The target was the DRBM domain-containing protein of Prevotella intermedia.

Target sequence, possibly a single domain: MGNPIIRLGELTQRYYGKNIETEVVGQTGPDHCPEIKVRITMPNGEYEEATGSNKKVAKQKAAERLLKRFQDILFDRE

Starting nanobody, numbered sequentially like the target: QVQLQESGGGLVQPGGSLRLSCSASGSSFPINIFGWYRQALGKQRELVANIMANGEAPYIDSVKGRFTISRDNAKNMVYLQMNSLKPEDTAVYFCNAVKLILSGRRRSESYWGQGTQVTVSS

Modelled complex:
Amino acid sequence: MGNPIIRLGELTQRYYGKNIETEVVGQTGPDHCPEIKVRITMPNGEYEEATGSNKKVAKQKAAERLLKRFQDILFDRE
Amino acid sequence: QVQLQESGGGLVQPGGSLRLSCSASGSSFPINIFGWYRQALGKQRELVANIMANGEAPYIDSVKGRFTISRDNAKNMVYLQMNSLKPEDTAVYFCNAVKLILSGRRRSESYWGQGTQVTVSS
């Protein structure tokens, strides 16, 4: 099982010729125990959001959701 | 929906060259995969080459070294440069475009051009 952010970047470059874009779109909870919300946007405007204890954790979860969408297409075509 | 328009076919002598072009309209983003297929009279349509948005381009063995696929992502154009043409390259050549649908029911959508005739004859 590889790094989902790296894997998503590789697929995005292959099939869209561009990189993903990442942004923090929300933060809740107290400063010492925050819940960070990240959005990853594909070059075509499709996106996923996820939350985590920091930006990296949230980004990894969002990347896993987008990877699932690719897997649903790429493995189902055969 | 995506519409494809091919051009560049014709009659050429063996050893000659042709350049096929295909434009995709109806998409504001780069097509995920372009392909060229061909169908000779009495035969099944066969893949010639694909090209990904990053430029990765697999070919069938019979055209390696003679054909080059390329694309212009900004214009949603794909090209096939055909050199050292042989009579067995005679076929109708079809442009293919594939979009990956990542929302709703995830799927690939495939679109085809009308085809352009390539004839290699003395």

All structures and effects on binding described here were computed, and are plausible estimates rather than measurements.

## Candidate 1

F29H and I31R altered CDR1 of the binder, and L102R altered CDR3. F29 had rested against target N44, while I31 had no stable partner. L102 had packed against Y16, R69, F70 and I73 on the target's helices and formed a backbone hydrogen bond to R69. The candidate was predicted to fall far short of the starting design.

The binder adopted a different pose, in which H29 had no stable contact, R31 met target D76 and E78, and R102 only grazed D76 and R77. A charged side chain probably suited the largely hydrophobic site of L102 poorly.

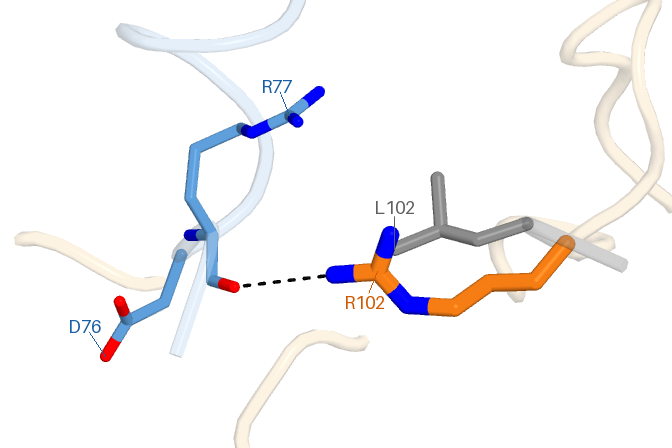
L102R near target D76 and R77, with the old binder laid onto the new pose (old side chain gray, new orange, target residues blue). Throughout, dashed lines are the polar contacts of just the one model drawn; the discussion ignores those that don't recur across predictions.

## Candidate 2

L102Q made the same leucine polar, and S103A removed a binder hydroxyl that had hydrogen-bonded to E46 on a target strand. Predicted binding was much looser than for the best design so far, still the starting sequence. No reliable pose emerged, and the loss of either hydrophobic packing or the hydrogen bond could have been responsible.

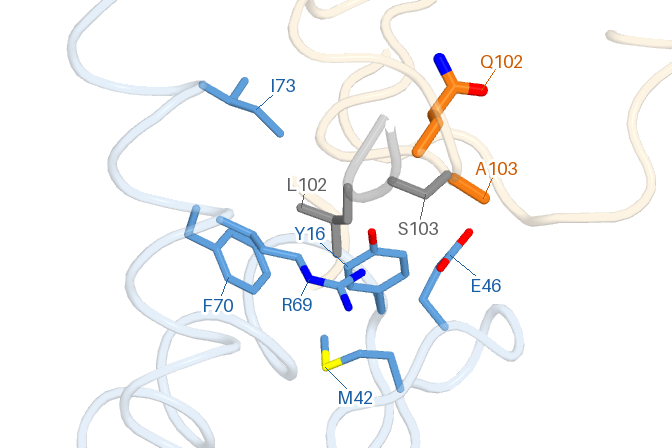
L102Q and S103A laid onto the earlier pose, near target Y16, E46, R69, F70 and I73.

## Candidate 3

S103H replaced the binder's serine beside target E46, and R107F replaced a CDR3 arginine that had only brushed I73. The pair was predicted to be highly detrimental, and the binder could not be placed with confidence. A bulky ring may have been unable to reproduce the serine's hydrogen bond, although R107F could also have contributed.

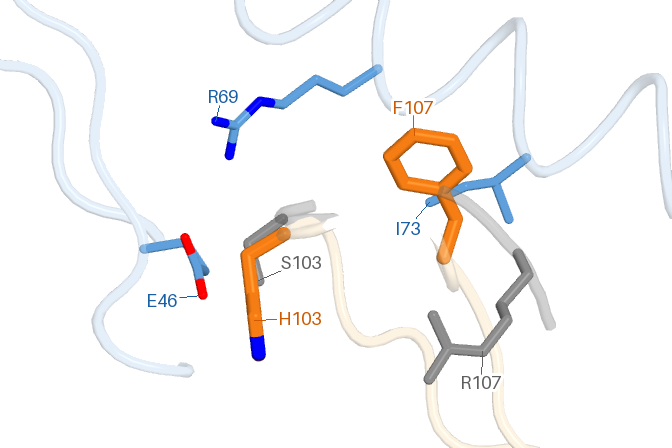
S103H and R107F with target E46, R69 and I73.

## Candidate 4

F29Y, L100Y and L102A changed the binder's contact with target N44 and both of its interface leucines in CDR3. L100 had packed against target Y15, F70 and I73. Compared with the best design so far, the set was predicted to reduce affinity sharply. The pose was uncertain, plausibly because alanine left much of the space at binder position 102 empty.

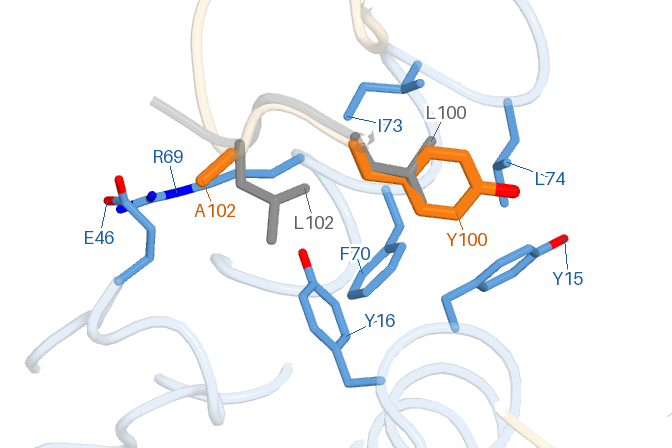
L102A and L100Y laid onto the earlier pose, near target Y15, Y16, R69, F70 and I73.

## Candidate 5

F29T shortened the binder side chain beside target N44, and L102Q again placed an amide against the helices. Modelled affinity fell steeply, and no dependable pose was found. Glutamine had now failed with two different companions, which pointed to the loss of leucine as the shared cause.

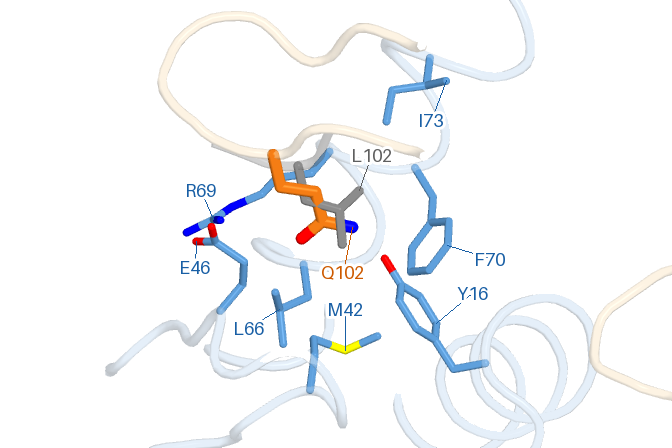
L102Q laid onto the earlier pose, near target Y16, L66, R69, F70 and I73.

## Candidate 6

F29Y and L102N revisited the binder's contacts with N44 and the helices, together with N32L in CDR1. N32 had packed against target Y15 and hydrogen-bonded to its backbone. The candidate was predicted to underperform the best design so far by a wide margin. Its placement was unresolved, perhaps because leucine could not supply that hydrogen bond and asparagine was too short and polar for position 102.

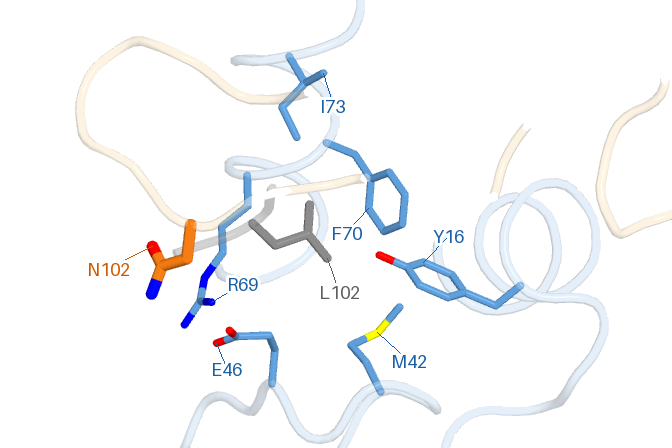
L102N laid onto the earlier pose, near target Y16, R69, F70 and I73.

## Candidate 7

I33R, A53P and L102G altered all three CDRs. Binder I33 had packed against target Y15, while A53 had touched Y15 and Y16 and shared a backbone hydrogen bond with R14. The candidate was expected to bind far more loosely, and it yielded no convincing pose. Each substitution was a plausible cause, since arginine charged a nonpolar contact, proline constrained the backbone, and glycine removed the side chain of L102 altogether.

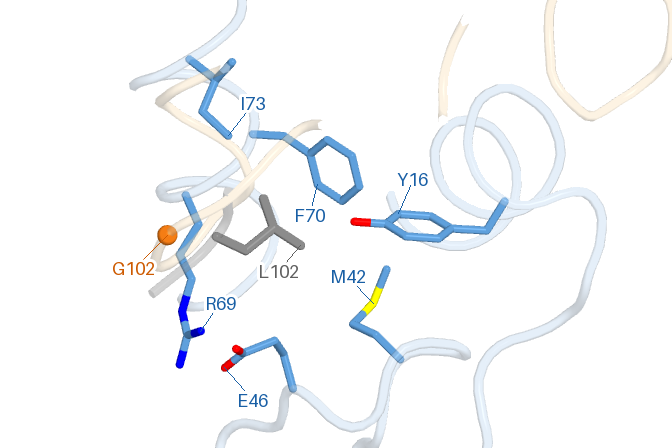
L102G laid onto the earlier pose, near target Y16, R69, F70 and I73.

## Candidate 8

M52N replaced a CDR2 methionine that had packed against target R14, and R105G replaced a CDR3 arginine with no stable contact. In the model, the pair was strongly detrimental to binding.

N52 touched both R14 and Y15, and G105 remained without a partner. Binder residues 102 and 103 gained backbone hydrogen bonds to target E46, but L100 lost I73 and L102 lost Y16. Glycine may have loosened CDR3, though these shifts did not clearly explain so large a decline.

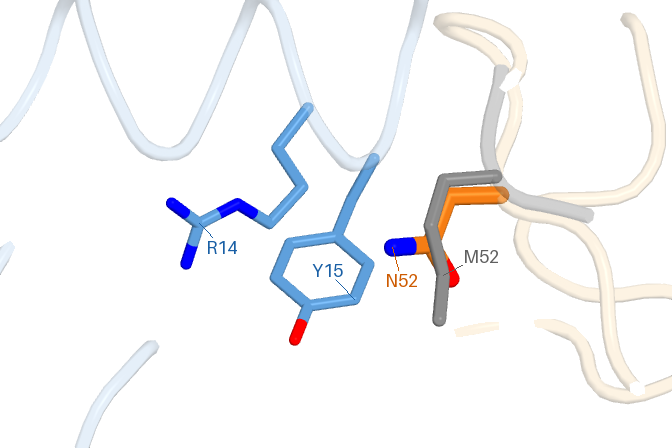
M52N with target R14 and Y15.

## Candidate 9

F29S and M52N changed the binder's contacts with target N44 and R14, and were combined with R106P. R106 had packed against target R69, D72 and I73, forming a salt bridge with D72 while lying near the like charge of R69. The set was predicted roughly to preserve affinity and was not carried forward.

S29 scarcely reached N44, N52 again touched R14 and Y15, and P106 packed against R69 and I73. As before, the backbone bonds to E46 appeared and L102 lost Y16. Relief of charge repulsion may have offset the missing salt bridge. Since M52N was tolerated here, R105G became the likelier liability in candidate 8.

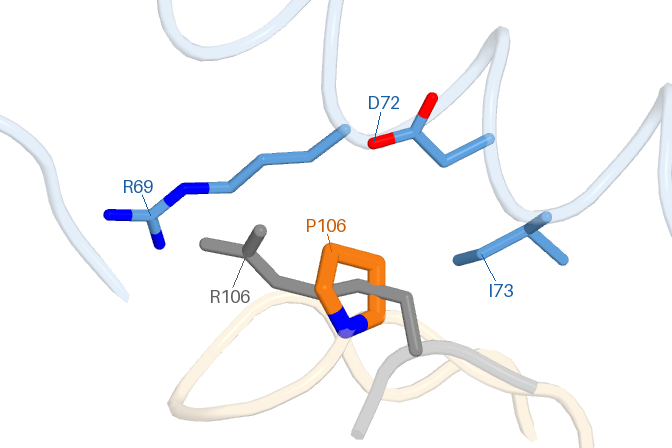
R106P with target R69, D72 and I73.

## Candidate 10

N54Y enlarged a CDR2 residue that had touched target Q13 and R14 and shared a backbone hydrogen bond with R14. L102V shortened the binder's leucine against the helices. Computed affinity dropped heavily, leaving no trustworthy pose. Hydrophobicity alone may have been insufficient at position 102, where valine had less reach, or tyrosine may have crowded CDR2.

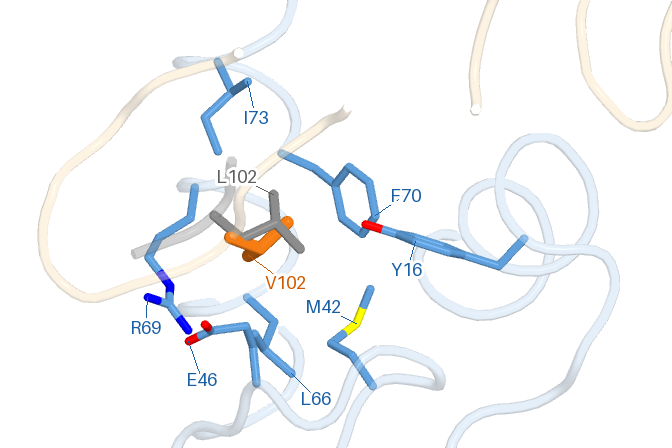
L102V with target Y16, R69, F70 and I73.

## Candidate 11

L100W enlarged the binder leucine lying against target Y15, F70 and I73, and S108R replaced a CDR3 serine that had grazed I73. This candidate was predicted to underperform the best design so far.

W100 kept the leucine's partners and added L74, while R108 packed against I73 and hydrogen-bonded to the backbone of D76. Binder S103 lost its side-chain bond to E46, although it and L102 gained backbone bonds there. The added contacts did not account for the decline, but the extra bulk may have displaced the loop.

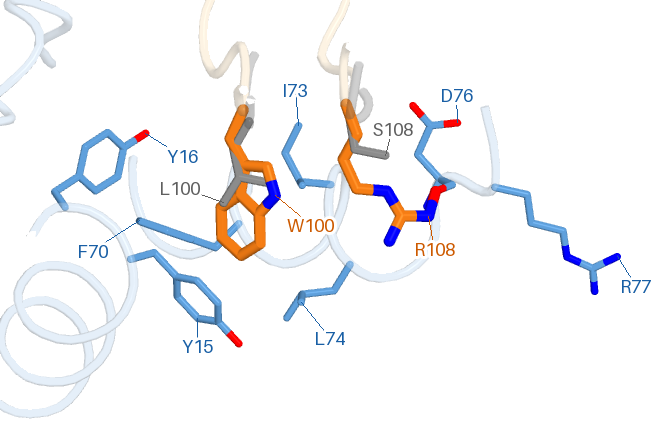
L100W and S108R with target Y15, F70, I73, L74 and D76.

## Candidate 12

P30V, N54G and L102M were introduced together. Binder P30 had only skimmed target Y16, N54 had touched Q13 and R14, and L102 had packed against Y16, R69, F70 and I73. Predicted binding was tighter, and this became the best design so far.

M102 kept R69, F70, I73 and the backbone bond to R69, and exchanged Y16 for E46. Its long, flexible, nonpolar side chain probably fitted where shorter or polar ones had not. G54 retained the backbone bond to R14, while V30 remained marginal. Binder A53 lost its bond to R14 and its contact with Y15. No single substitution could be credited with the gain.

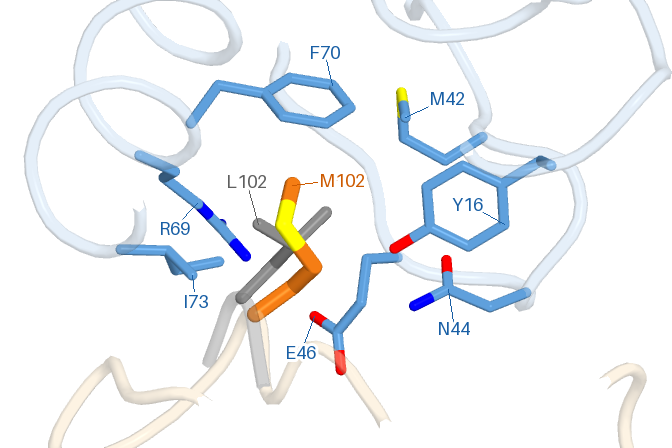
L102M with target Y16, E46, R69, F70 and I73.

## Candidate 13

M52T, R106A and S110N were added to candidate 12. There, binder M52 had packed against target R14 and Y15, R106 had still lain between D72 and R69, and S110 had no stable contact. The set was predicted to be beneficial and was carried forward.

T52 preserved the packing and added a hydrogen bond to the backbone of R14. A106 touched R69 and I73 without the salt bridge or the repulsion, and N110 just reached R77. Binder M102 traded I73 for L66 and, with S103, gained backbone bonds to E46. The new bond at position 52 and the removal of charge at 106 may both have helped.

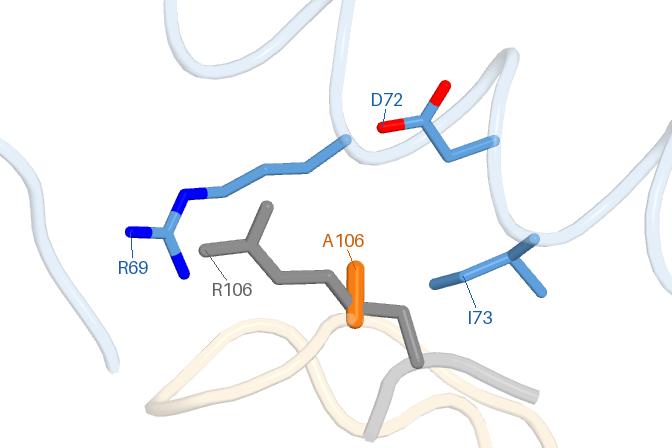
R106A with target R69, D72 and I73.

## Candidate 14

T52S removed a methyl group from the binder's contact with target R14 and Y15, and A106E placed an acid where alanine had touched R69 and I73. Relative to candidate 13, the pair was predicted to reduce affinity.

S52 kept the hydrogen bond but lost Y15. E106 formed a salt bridge with R69, yet binder M102 shifted toward target M42, losing L66, F70 and its backbone bond to E46. The lost packing probably outweighed the new ion pair, and the nearby target D72 may also have disfavored an acid.

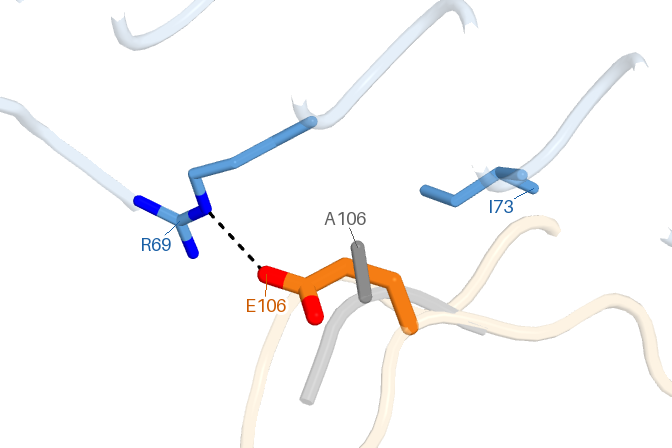
A106E with target R69 and I73.

## Candidate 15

F29V reduced the binder side chain on target N44, and S108A replaced a serine that had lightly touched I73 and R77. Modelled affinity was essentially preserved, and candidate 13 remained the best design so far. V29 still packed against N44 and A108 rested on R77, suggesting that neither the ring nor the hydroxyl was essential at these target loops.

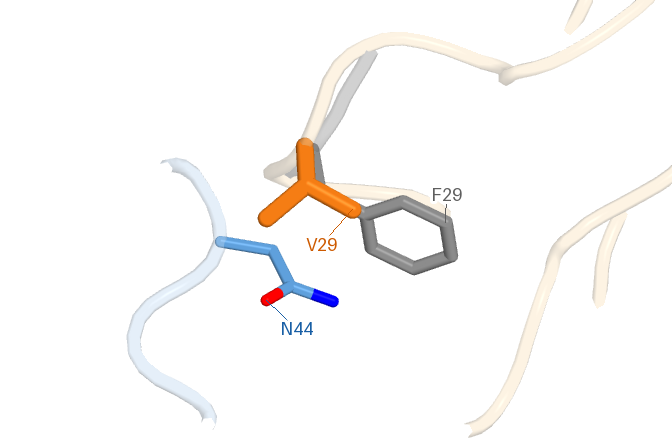
F29V with target N44.

## Candidate 16

K99T replaced a CDR3 lysine with no stable contact, and L100F replaced the binder leucine that by then touched only target Y15 and I73. The candidate was predicted to outperform the best design so far and was retained.

F100 packed against Y15, Y16, F70 and I73, while T99 made no stable contact. Binder M102 regained I73 and lost L66. Phenylalanine probably filled this aromatic patch better than leucine, without the bulk of tryptophan or the hydroxyl of tyrosine, although an indirect contribution from K99T could not be excluded.

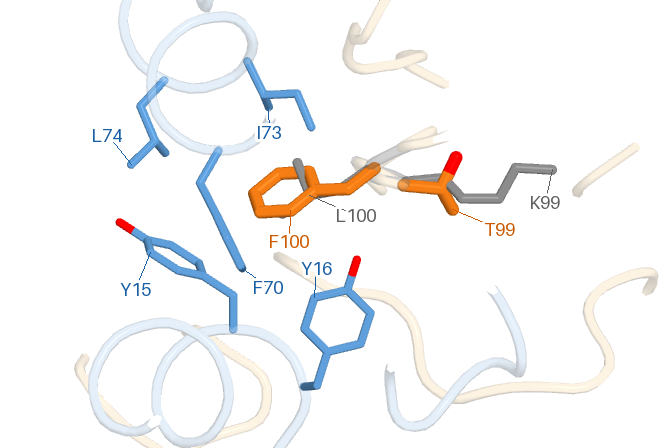
L100F and K99T with target Y15, Y16, F70, I73 and L74.

## The resulting design

Candidate 16 was the best overall, with a confidently modelled interface and predicted binding far stronger than at the start. It carried P30V, M52T, N54G, K99T, L100F, L102M, R106A and S110N.

Final sequence: QVQLQESGGGLVQPGGSLRLSCSASGSSFVINIFGWYRQALGKQRELVANITAGGEAPYIDSVKGRFTISRDNAKNMVYLQMNSLKPEDTAVYFCNAVTFIMSGRARSENYWGQGTQVTVSS

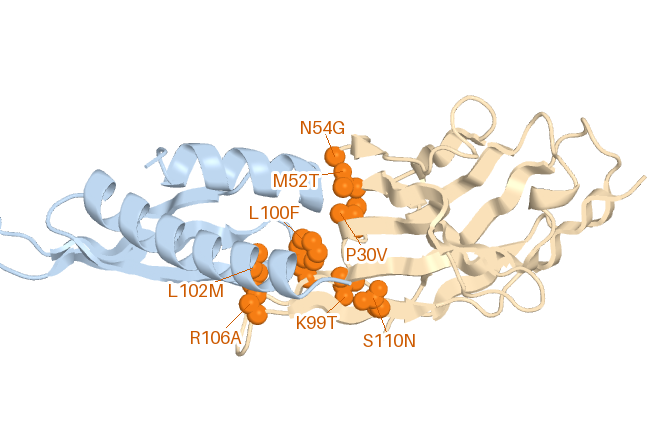
The final complex, with the target pale blue, the binder pale orange and side chains differing from the start as orange spheres.

The predictions favored a binder that covered target Y15, Y16, F70 and I73 with nonpolar CDR3 side chains, best achieved with phenylalanine at 100 and methionine at 102. Beside these, they favored serine at 103 to bond with target E46, and a small uncharged residue at 106 against R69 and I73. Target R14 and Y15 were held by hydrogen bonds from binder N32, T52 and G54, packing from I33, and a salt bridge from E56 to R14. Binder position 29 tolerated smaller side chains.

The predictions argued most consistently against short, polar or charged residues at 102. More tentatively, because substitutions were always combined, they disfavored replacing S103, tryptophan or tyrosine at 100, glycine at 105 and glutamate at 106. Additional hydrogen bonds or salt bridges did not reliably improve predicted binding, particularly when hydrophobic packing was lost.